Designing a minibinder against a DUF2344 domain-containing protein

A tryptophan lies on a strand of the target, a DUF2344 domain-containing protein from Syntrophomonadaceae, in a site built mostly of strands and loops. A 90-residue minibinder faces this site with two helices and a loop. All structures and binding outcomes here are computed predictions, not laboratory measurements.

Target sequence: MRLRVEYKVGPELRFLGNLDMINLMKRALRRADIPYALGGGYNPNVKLSMGTVLPVGVWGEREYFDLELKEYLQPNEFISKMNNTLPDNLKINQCMEINAKAPSLMKIINSACYSIVVNDTKKNLEQIVSQIINSKEIKVQGKGKKKNVIKDIRPGIYSINMLQTKDSVIINIWVSTGDEINVRYDELETVIIDFGLNKDNIVDLFRYGNFVKEGNYFYNPLEKVK

Starting binder: MTYEEKLKLAEEKLAYFLKLIKEQGKYPPGPETEQSEFAMRIAAKFDEKYKAGKLTKEDLEDLISILDQIIEMTEEYLEKAKKEAEEEKQ

Folding the sequences together gives this model.
């Protein structure tokens, strides 16, 4: 039996590294008495497959993992068992059974929505957002072992929406995270600041969700099981 | 407006928005449909404040403004989606 699981990483855990998250989740599975399957080989591990790595410094509303079980467990029972043992600020939102041959999350997730909360107004930010959307190219210094690698992230910025709250604007930025273009959250932050956002006004940064983009459509990984 | 009048207005806008979400569910998902889901998560936080007796008049003003913004976006999306669906049938 394979489960696809959506979970929240709360703000207090934003500095937890990916390996630490994996180990935390493995410990939670054991404490919850989840009948997880083990891989073969000399040192068998939990058959746990993480989705796109959540960057250190960013918390996540809708993060994903796949888990293989050695026996059937009702999805609602999985949620209840896990949420009774997970630390505060880690929560299973939902899960479903997926086909044993379904592609991995890393193969199907190719887009994300990052959210930036800014102490400002829609009126003050409209020109910045418009300039980003209307740019022909947006060059940033890429990361890696090559010196002075420059990449154009503009093709990987699909949409920017703003929602004005009383004291803040929530900027939702839809981006590519696939193999052709991977737009990083820190690149987005740098770009917005370079286009004129006052960095001192940034209140929060999080990943709202991870998606399967097909054409102009953005599917939740739980809705799109191949 | 009084607190009670603002509360009634917010409830009416939320009920209308829920009707728009039902209609929106007839069409494939995209940034606008996820923005509607995002707004519902915000509205749920205001509902939690209300149940805890902590929802202020300023919170209600904020919620009403959020609902107005997302209602406008959702109505625009539905108009476009209906036009595209009709053009594909012709």
């Amino acid at each position: 039996m394979r489960l696809r699981v959506e979970y929240k990483v709360g703000p207090e855990l934003r500095f937890l590294g990916n390996l630490d998250m994996i180990n935390l989740m493995k410990r939670a599975l054991r404490r919850a008495d989840i009948p997880y399957a083990l891989g073969g080989g000399y040192n068998p591990n939990v058959k746990l497959s993480m989705g796109t790595v959540l960057p250190v410094g960013v918390w996540g509303e809708r993060e994903y993992f796949d888990l293989e079980l050695k026996e059937y467990l009702q999805p609602n029972e999985f949620i209840s068992k896990m949420n009774n043992t997970l630390p505060d600020n880690l929560k299973i939102n939902q899960c479903m059974e997926i086909n044993a041959k379904a592609p991995s999350l890393m193969k199907i997730i190719n887009s994300a929505c990052y959210s930036i909360v800014v102490n400002d107004t829609k009126k003050n930010l409209e020109q910045i957002v418009s300039q980003i959307i209307n740019s022909k190219e947006i060059k940033v210094q890429g990361k890696g072992k090559k010196k002075n690698v420059i990449k154009d992230i503009r093709p990987g910025i699909y949409s920017i929406n703003m929602l004005q709250t009383k004291d803040s604007v929530i900027i939702n930025i839809w981006v590519s995270t696939g193999d052709e273009i991977n737009v990083r959250y820190d690149e987005l932050e740098t770009v917005i600041i370079d286009f004129g956002l006052n960095k001192d006004n940034i209140v929060d940064l999080f990943r709202y969700g991870n998606f399967v983009k097909e054409g102009n459509y953005f599917y939740n990984p739980l809705e799109k099981v191949k | 407006m009084t607190y009670e009048e603002k509360l009634k207005l917010a409830e009416e806008k939320l009920a209308y928005f829920l009707k728009l979400i039902k209609e929106q569910g007839k069409y494939p998902p995209g940034p606008e449909t996820e923005q509607s889901e995002f707004a519902m998560r915000i509205a749920a936080k205001f509902d939690e404040k209300y149940k805890a007796g902590k929802l202020t008049k300023e919170d209600l003003e904020d919620l009403i403004s959020i609902l107005d913004q997302i209602i406008e976006m959702t109505e625009e999306y539905l108009e476009k989606a209906k036009k595209e669906a009709e053009e594909e049938k012709q």

That tryptophan, W174, meets P31 and E34 on the binder's second helix. The binder loop just before this helix runs along target Y217, F218 and Y219, while the third helix lies against target residues L163 to K166. The starting binder is the first lead, and each step is compared with the current lead.

1. Were the binder to carry E58R, how would it fare? Result: Likely worse than the current lead. E58, on the third helix, only grazes target K166, and arginine puts a positive charge near that lysine. Repulsion is a plausible cause, though binder Q69 also loses its hydrogen bond to target K122. The change is dropped.

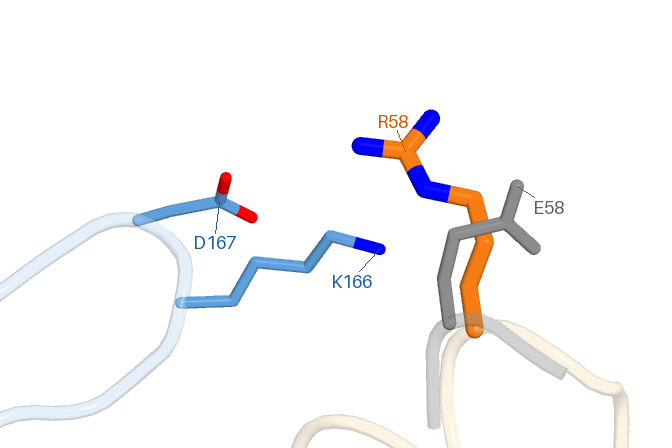
E58R near target K166 and D167, with the old side chain gray, the new one orange and target residues blue. These views use one predicted model apiece and draw its polar contacts as dashes; the discussion ignores those that don't recur across predictions.

2. Should P31L with E58Y be considered a gain-of-binding variant? Result: No, predicted binding falls sharply. In the current lead, P31 rests against target S159, W174 and F218, while E58 is peripheral. The variant cannot be placed reliably on the target, so its contacts offer no explanation and neither change can be blamed alone. Both are dropped.

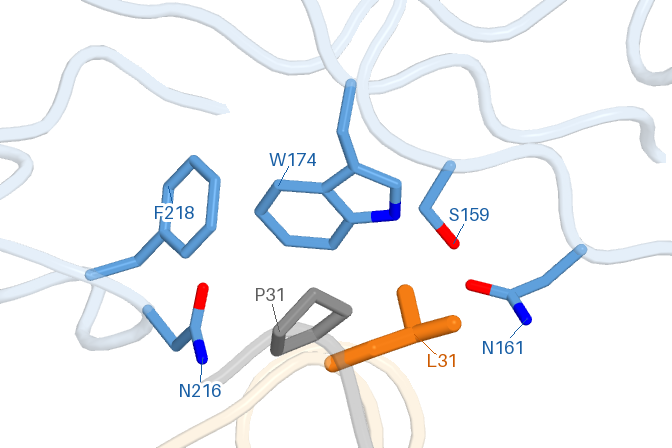
P31L, overlaid on the earlier design's pose, with target S159, N161, W174, N216 and F218.

3. Is F38M tolerated without loss of predicted affinity? Result: Yes, and predicted affinity even improves greatly. On the second helix, F38 lies against target L163, I170, F206 and Y208. Methionine touches I170, N172 and Y208 and keeps the backbone hydrogen bond to Y208. Binder Q35 moves its hydrogen bond from target N172 to the backbone of target M162, and binder E58 gains a salt bridge with target K166. A flexible chain may fit this largely hydrophobic surface better than a rigid ring, letting its neighbors settle. This variant becomes the current lead.

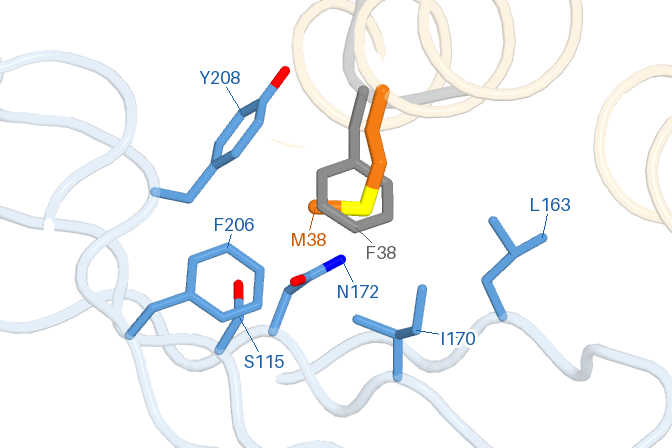
F38M with target S115, L163, I170, N172, F206 and Y208.

4. Is modelled binding lower or higher after P28K? Result: Neither; it is essentially the same. Both proline and lysine lean on target Y217 from the binder's loop, and lysine's long hydrocarbon stem may stand in for the proline ring. The current lead keeps P28.

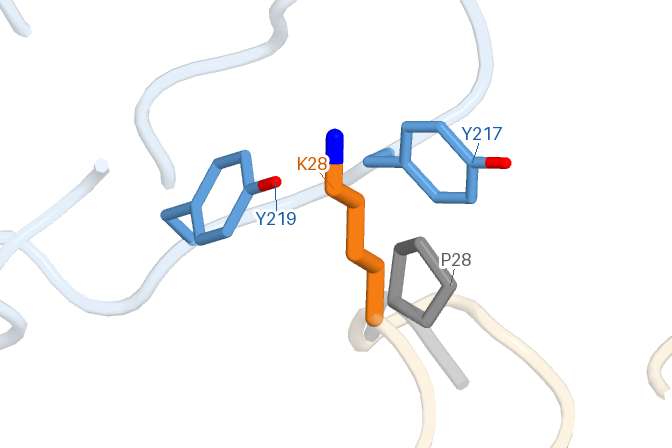
P28K beside target Y217 and Y219.

5. Does E34D raise, lower or preserve binding? Result: It lowers predicted binding by a wide margin. Aspartate retains glutamate's salt bridge with target R62 and its contacts with target W174 and F211, so no lost partner explains the drop. Perhaps the shorter chain reaches these partners less comfortably. The change is discarded.

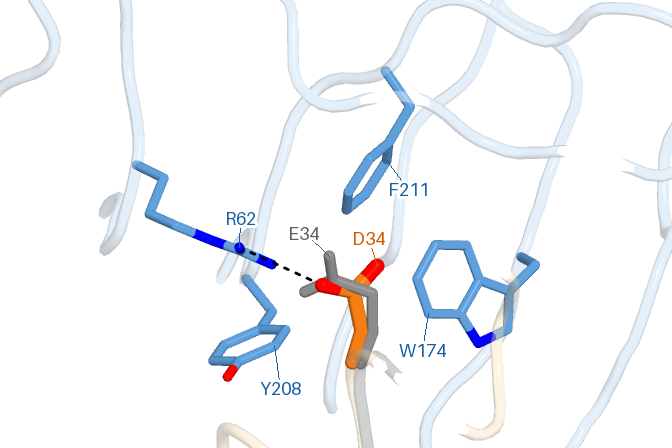
E34D with target R62, W174, Y208 and F211.

6. Is the variant with M38F and Q69E a weaker or stronger partner? Result: Much weaker, the prediction suggests. M38 sits against target I170, N172 and Y208. Q69, on the third helix, touches target L163 and Q164 and hydrogen-bonds to the Q164 backbone. The variant has no dependable bound arrangement. Undoing step 3 probably contributes, which leaves the effect of Q69E unknown. Neither change is kept.

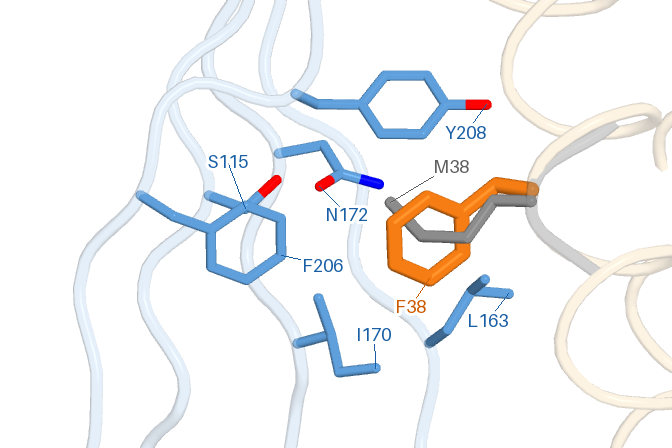
M38F with target S115, L163, I170, N172, F206 and Y208.

7. Were the binder to carry Q69Y, how would it fare? Result: Likely far worse than the current lead. Tyrosine still touches target L163 and Q164, but trades the Q164 backbone hydrogen bond for bonds to target K122 and the M162 backbone. Among other shifts, binder I66 leaves target L163, and binder D62 swaps its hydrogen bond to the target K166 backbone for a salt bridge. The bulky ring may unseat the third helix despite the new contacts. Q69 stays.

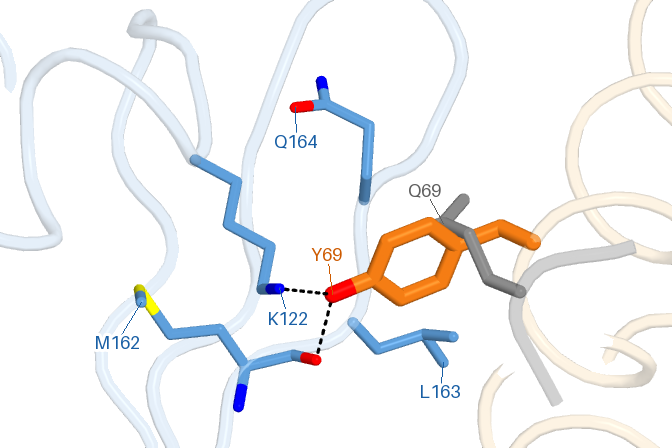
Q69Y with target K122, M162, L163 and Q164.

8. Should Q69M be considered a gain-of-binding variant? Result: No, it is predicted to lose binding heavily. No trustworthy placement emerges, so the new contacts are unknown. Methionine is close to glutamine in size but lacks its amide, which suggests that the hydrogen bond to the target Q164 backbone matters. The change is dropped.

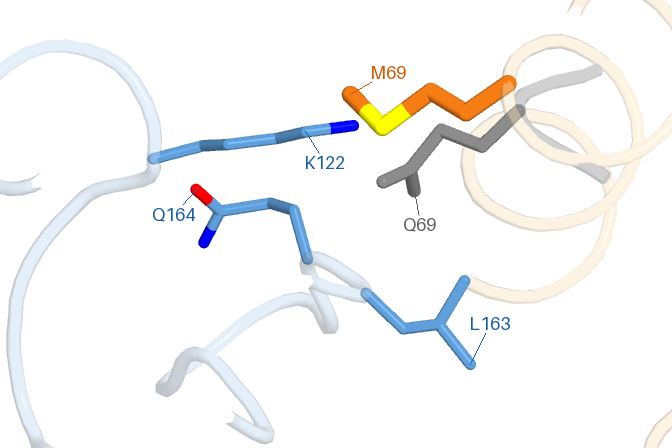
Q69M, overlaid on the earlier design's pose, with target K122, L163 and Q164.

9. Is G30F tolerated without loss of predicted affinity? Result: No, predicted affinity drops. The binder's loop glycine only brushes target W174 and F218, and phenylalanine settles against target Y217 instead. Binder E58 also loses its salt bridge with target K166. The loop may rely on glycine's small size or backbone freedom. G30 stays.

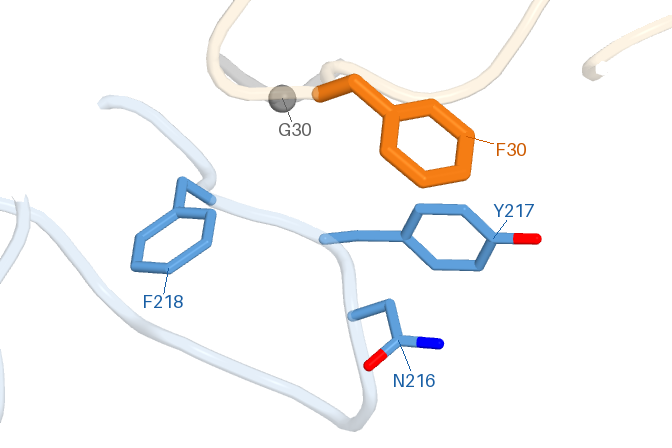
G30F beside target N216, Y217 and F218.

10. Is modelled binding lower or higher after P28I? Result: Much lower. Isoleucine keeps proline's contact with target Y217, but binder P29 no longer rests against target F218. Since lysine is tolerated here, proline itself seems dispensable. Isoleucine's branching next to the backbone may instead distort the loop. The change is discarded.

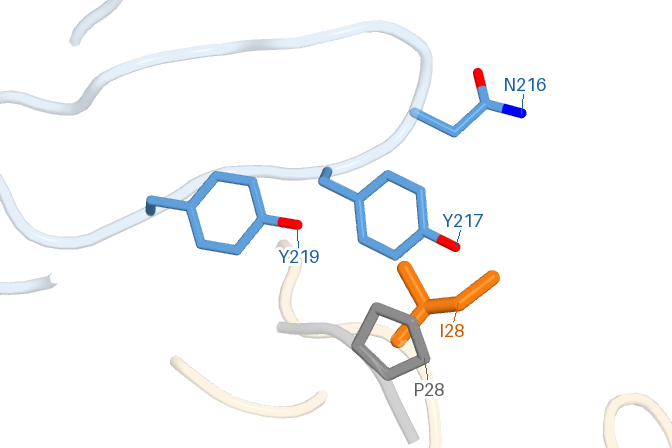
P28I beside target N216, Y217 and Y219.

11. Does P31Y with Q69S raise, lower or preserve binding? Result: The pair lowers predicted binding greatly. Tyrosine keeps proline's contacts with target W174 and F218 and adds S159, while serine retains glutamine's partners. However, binder P29 loses both its packing and its backbone hydrogen bond with target F218, and binder K45 comes near the like charge of target K8. A displaced loop could explain the loss, but neither change is tested alone. Both are dropped.

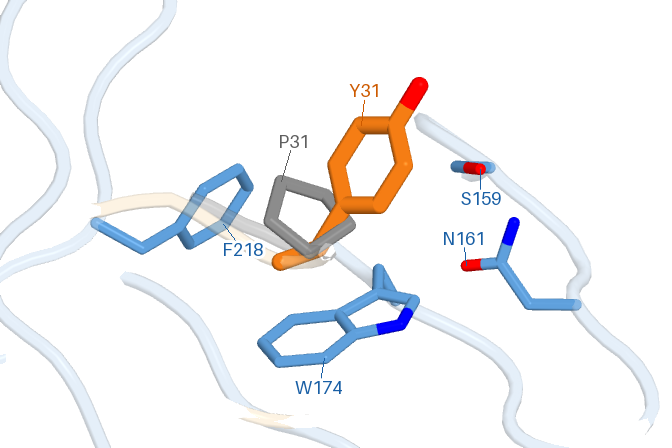
P31Y with target S159, N161, W174 and F218.

12. Is the E58D variant a weaker or stronger partner? Result: Apparently neither, as modelled. Both acids form a salt bridge with target K166. Together with step 1, this suggests that charge matters more than length here. The current lead keeps E58.

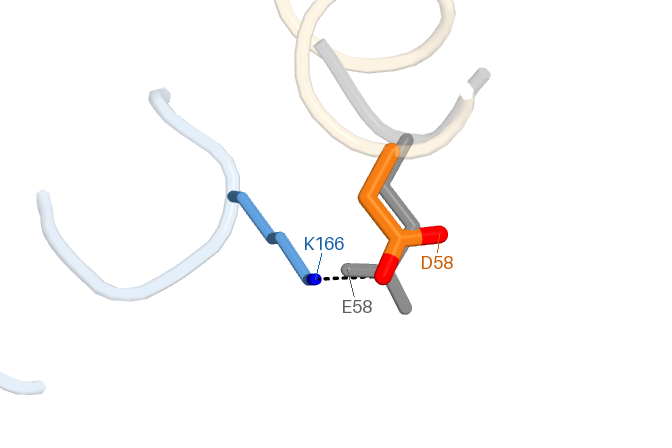
E58D near target K166.

13. Were the binder to carry E34Y and D62E, how would it fare? Result: Likely better than the current lead. Y34 gives up the salt bridge with target R62 but keeps target W174 and F211, adds Y208 and F218, and hydrogen-bonds to the F218 backbone. Binder E62 holds target K166 as D62 does. Binder Q35 and E37 gain hydrogen bonds to target N172 and Y208, respectively, while some contacts lapse, including the backbone bond from binder M38 to Y208. Filling the aromatic patch is a plausible reason for the gain, though the two changes are not separated. Both are carried into the new lead.

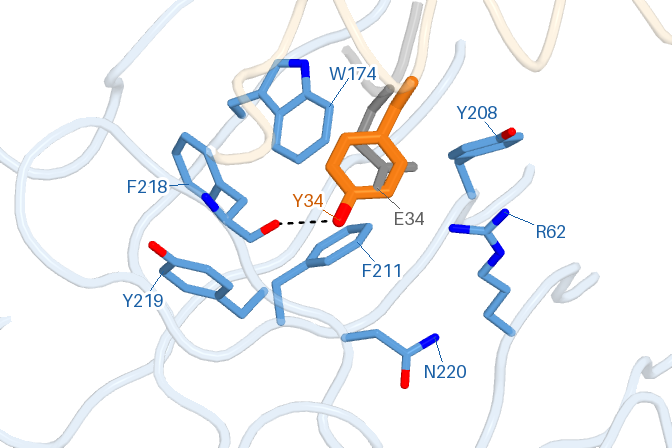
E34Y with target R62, W174, Y208, F211, F218, Y219 and N220.

14. Should Y34F with E84V be considered a gain-of-binding variant? Result: No, the predicted effect is neutral. Phenylalanine keeps tyrosine's aromatic partners but loses the hydrogen bond to the target F218 backbone. On the third helix, E84 hydrogen-bonds to target Y217, whereas valine makes no lasting contact. Unless the changes offset each other, neither bond seems essential. The current lead is unchanged.

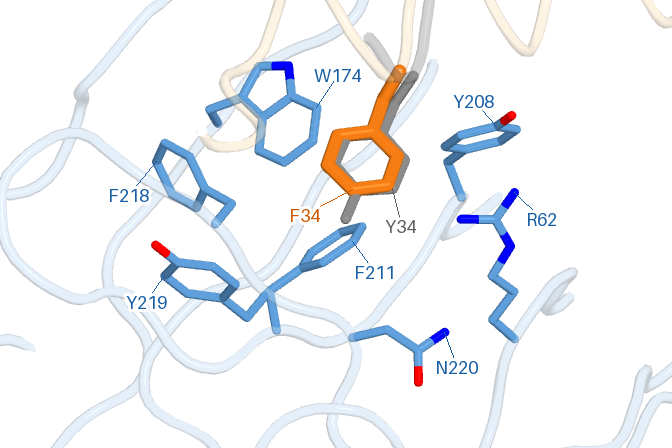
Y34F with target R62, W174, Y208, F211, F218, Y219 and N220.

15. Is E37Y tolerated without loss of predicted affinity? Result: Yes, predicted affinity is about the same. E37, on the second helix, forms a salt bridge with target R62 and a hydrogen bond to target Y208, while tyrosine merely skims Y208. Those polar contacts may add little because water competes for them. The current lead keeps E37.

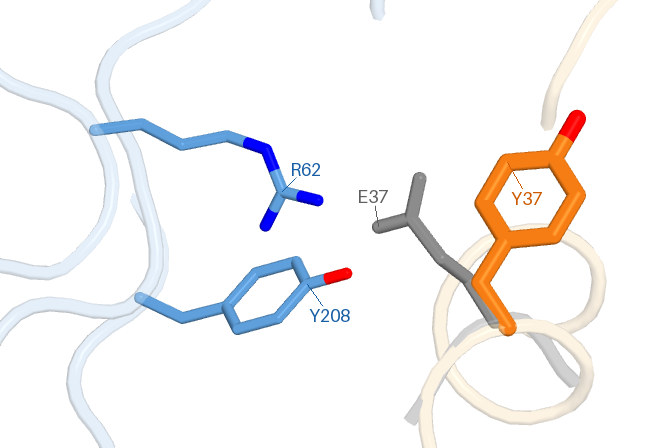
E37Y near target R62 and Y208.

The best design comes from step 13. It carries E34Y, F38M and D62E, has a confidently modelled interface, and is predicted to bind far better than the start.

Final binder: MTYEEKLKLAEEKLAYFLKLIKEQGKYPPGPETYQSEMAMRIAAKFDEKYKAGKLTKEDLEELISILDQIIEMTEEYLEKAKKEAEEEKQ

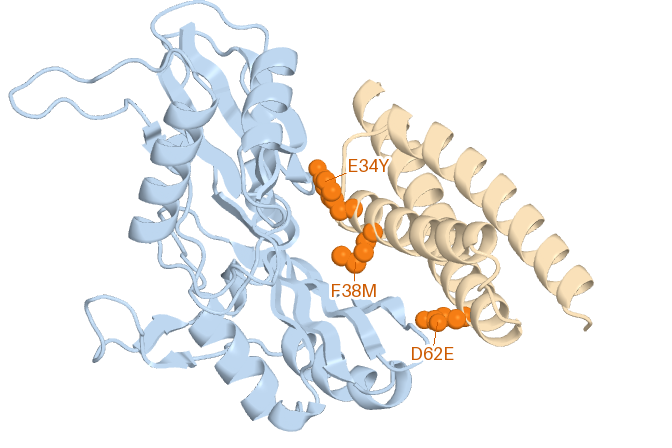
The whole final complex, with the target pale blue, the binder pale orange and side chains that differ from the start as orange spheres.

The predictions favor an interface carried by binder positions 34, 38 and 69. Position 38 prefers flexible methionine to phenylalanine over target I170 and Y208. Position 34 suits an aromatic ring against target W174 and its neighbors, a benefit seen only alongside D62E. Position 69 does best with glutamine, bonded to the target Q164 backbone. In support, the predictions favor an acid at binder 58 near target K166, and keeping binder G30 and P31 with the P29 backbone paired to target F218. They argue against isoleucine at binder 28, phenylalanine at 30, aspartate at 34, arginine at 58, and tyrosine or methionine at 69.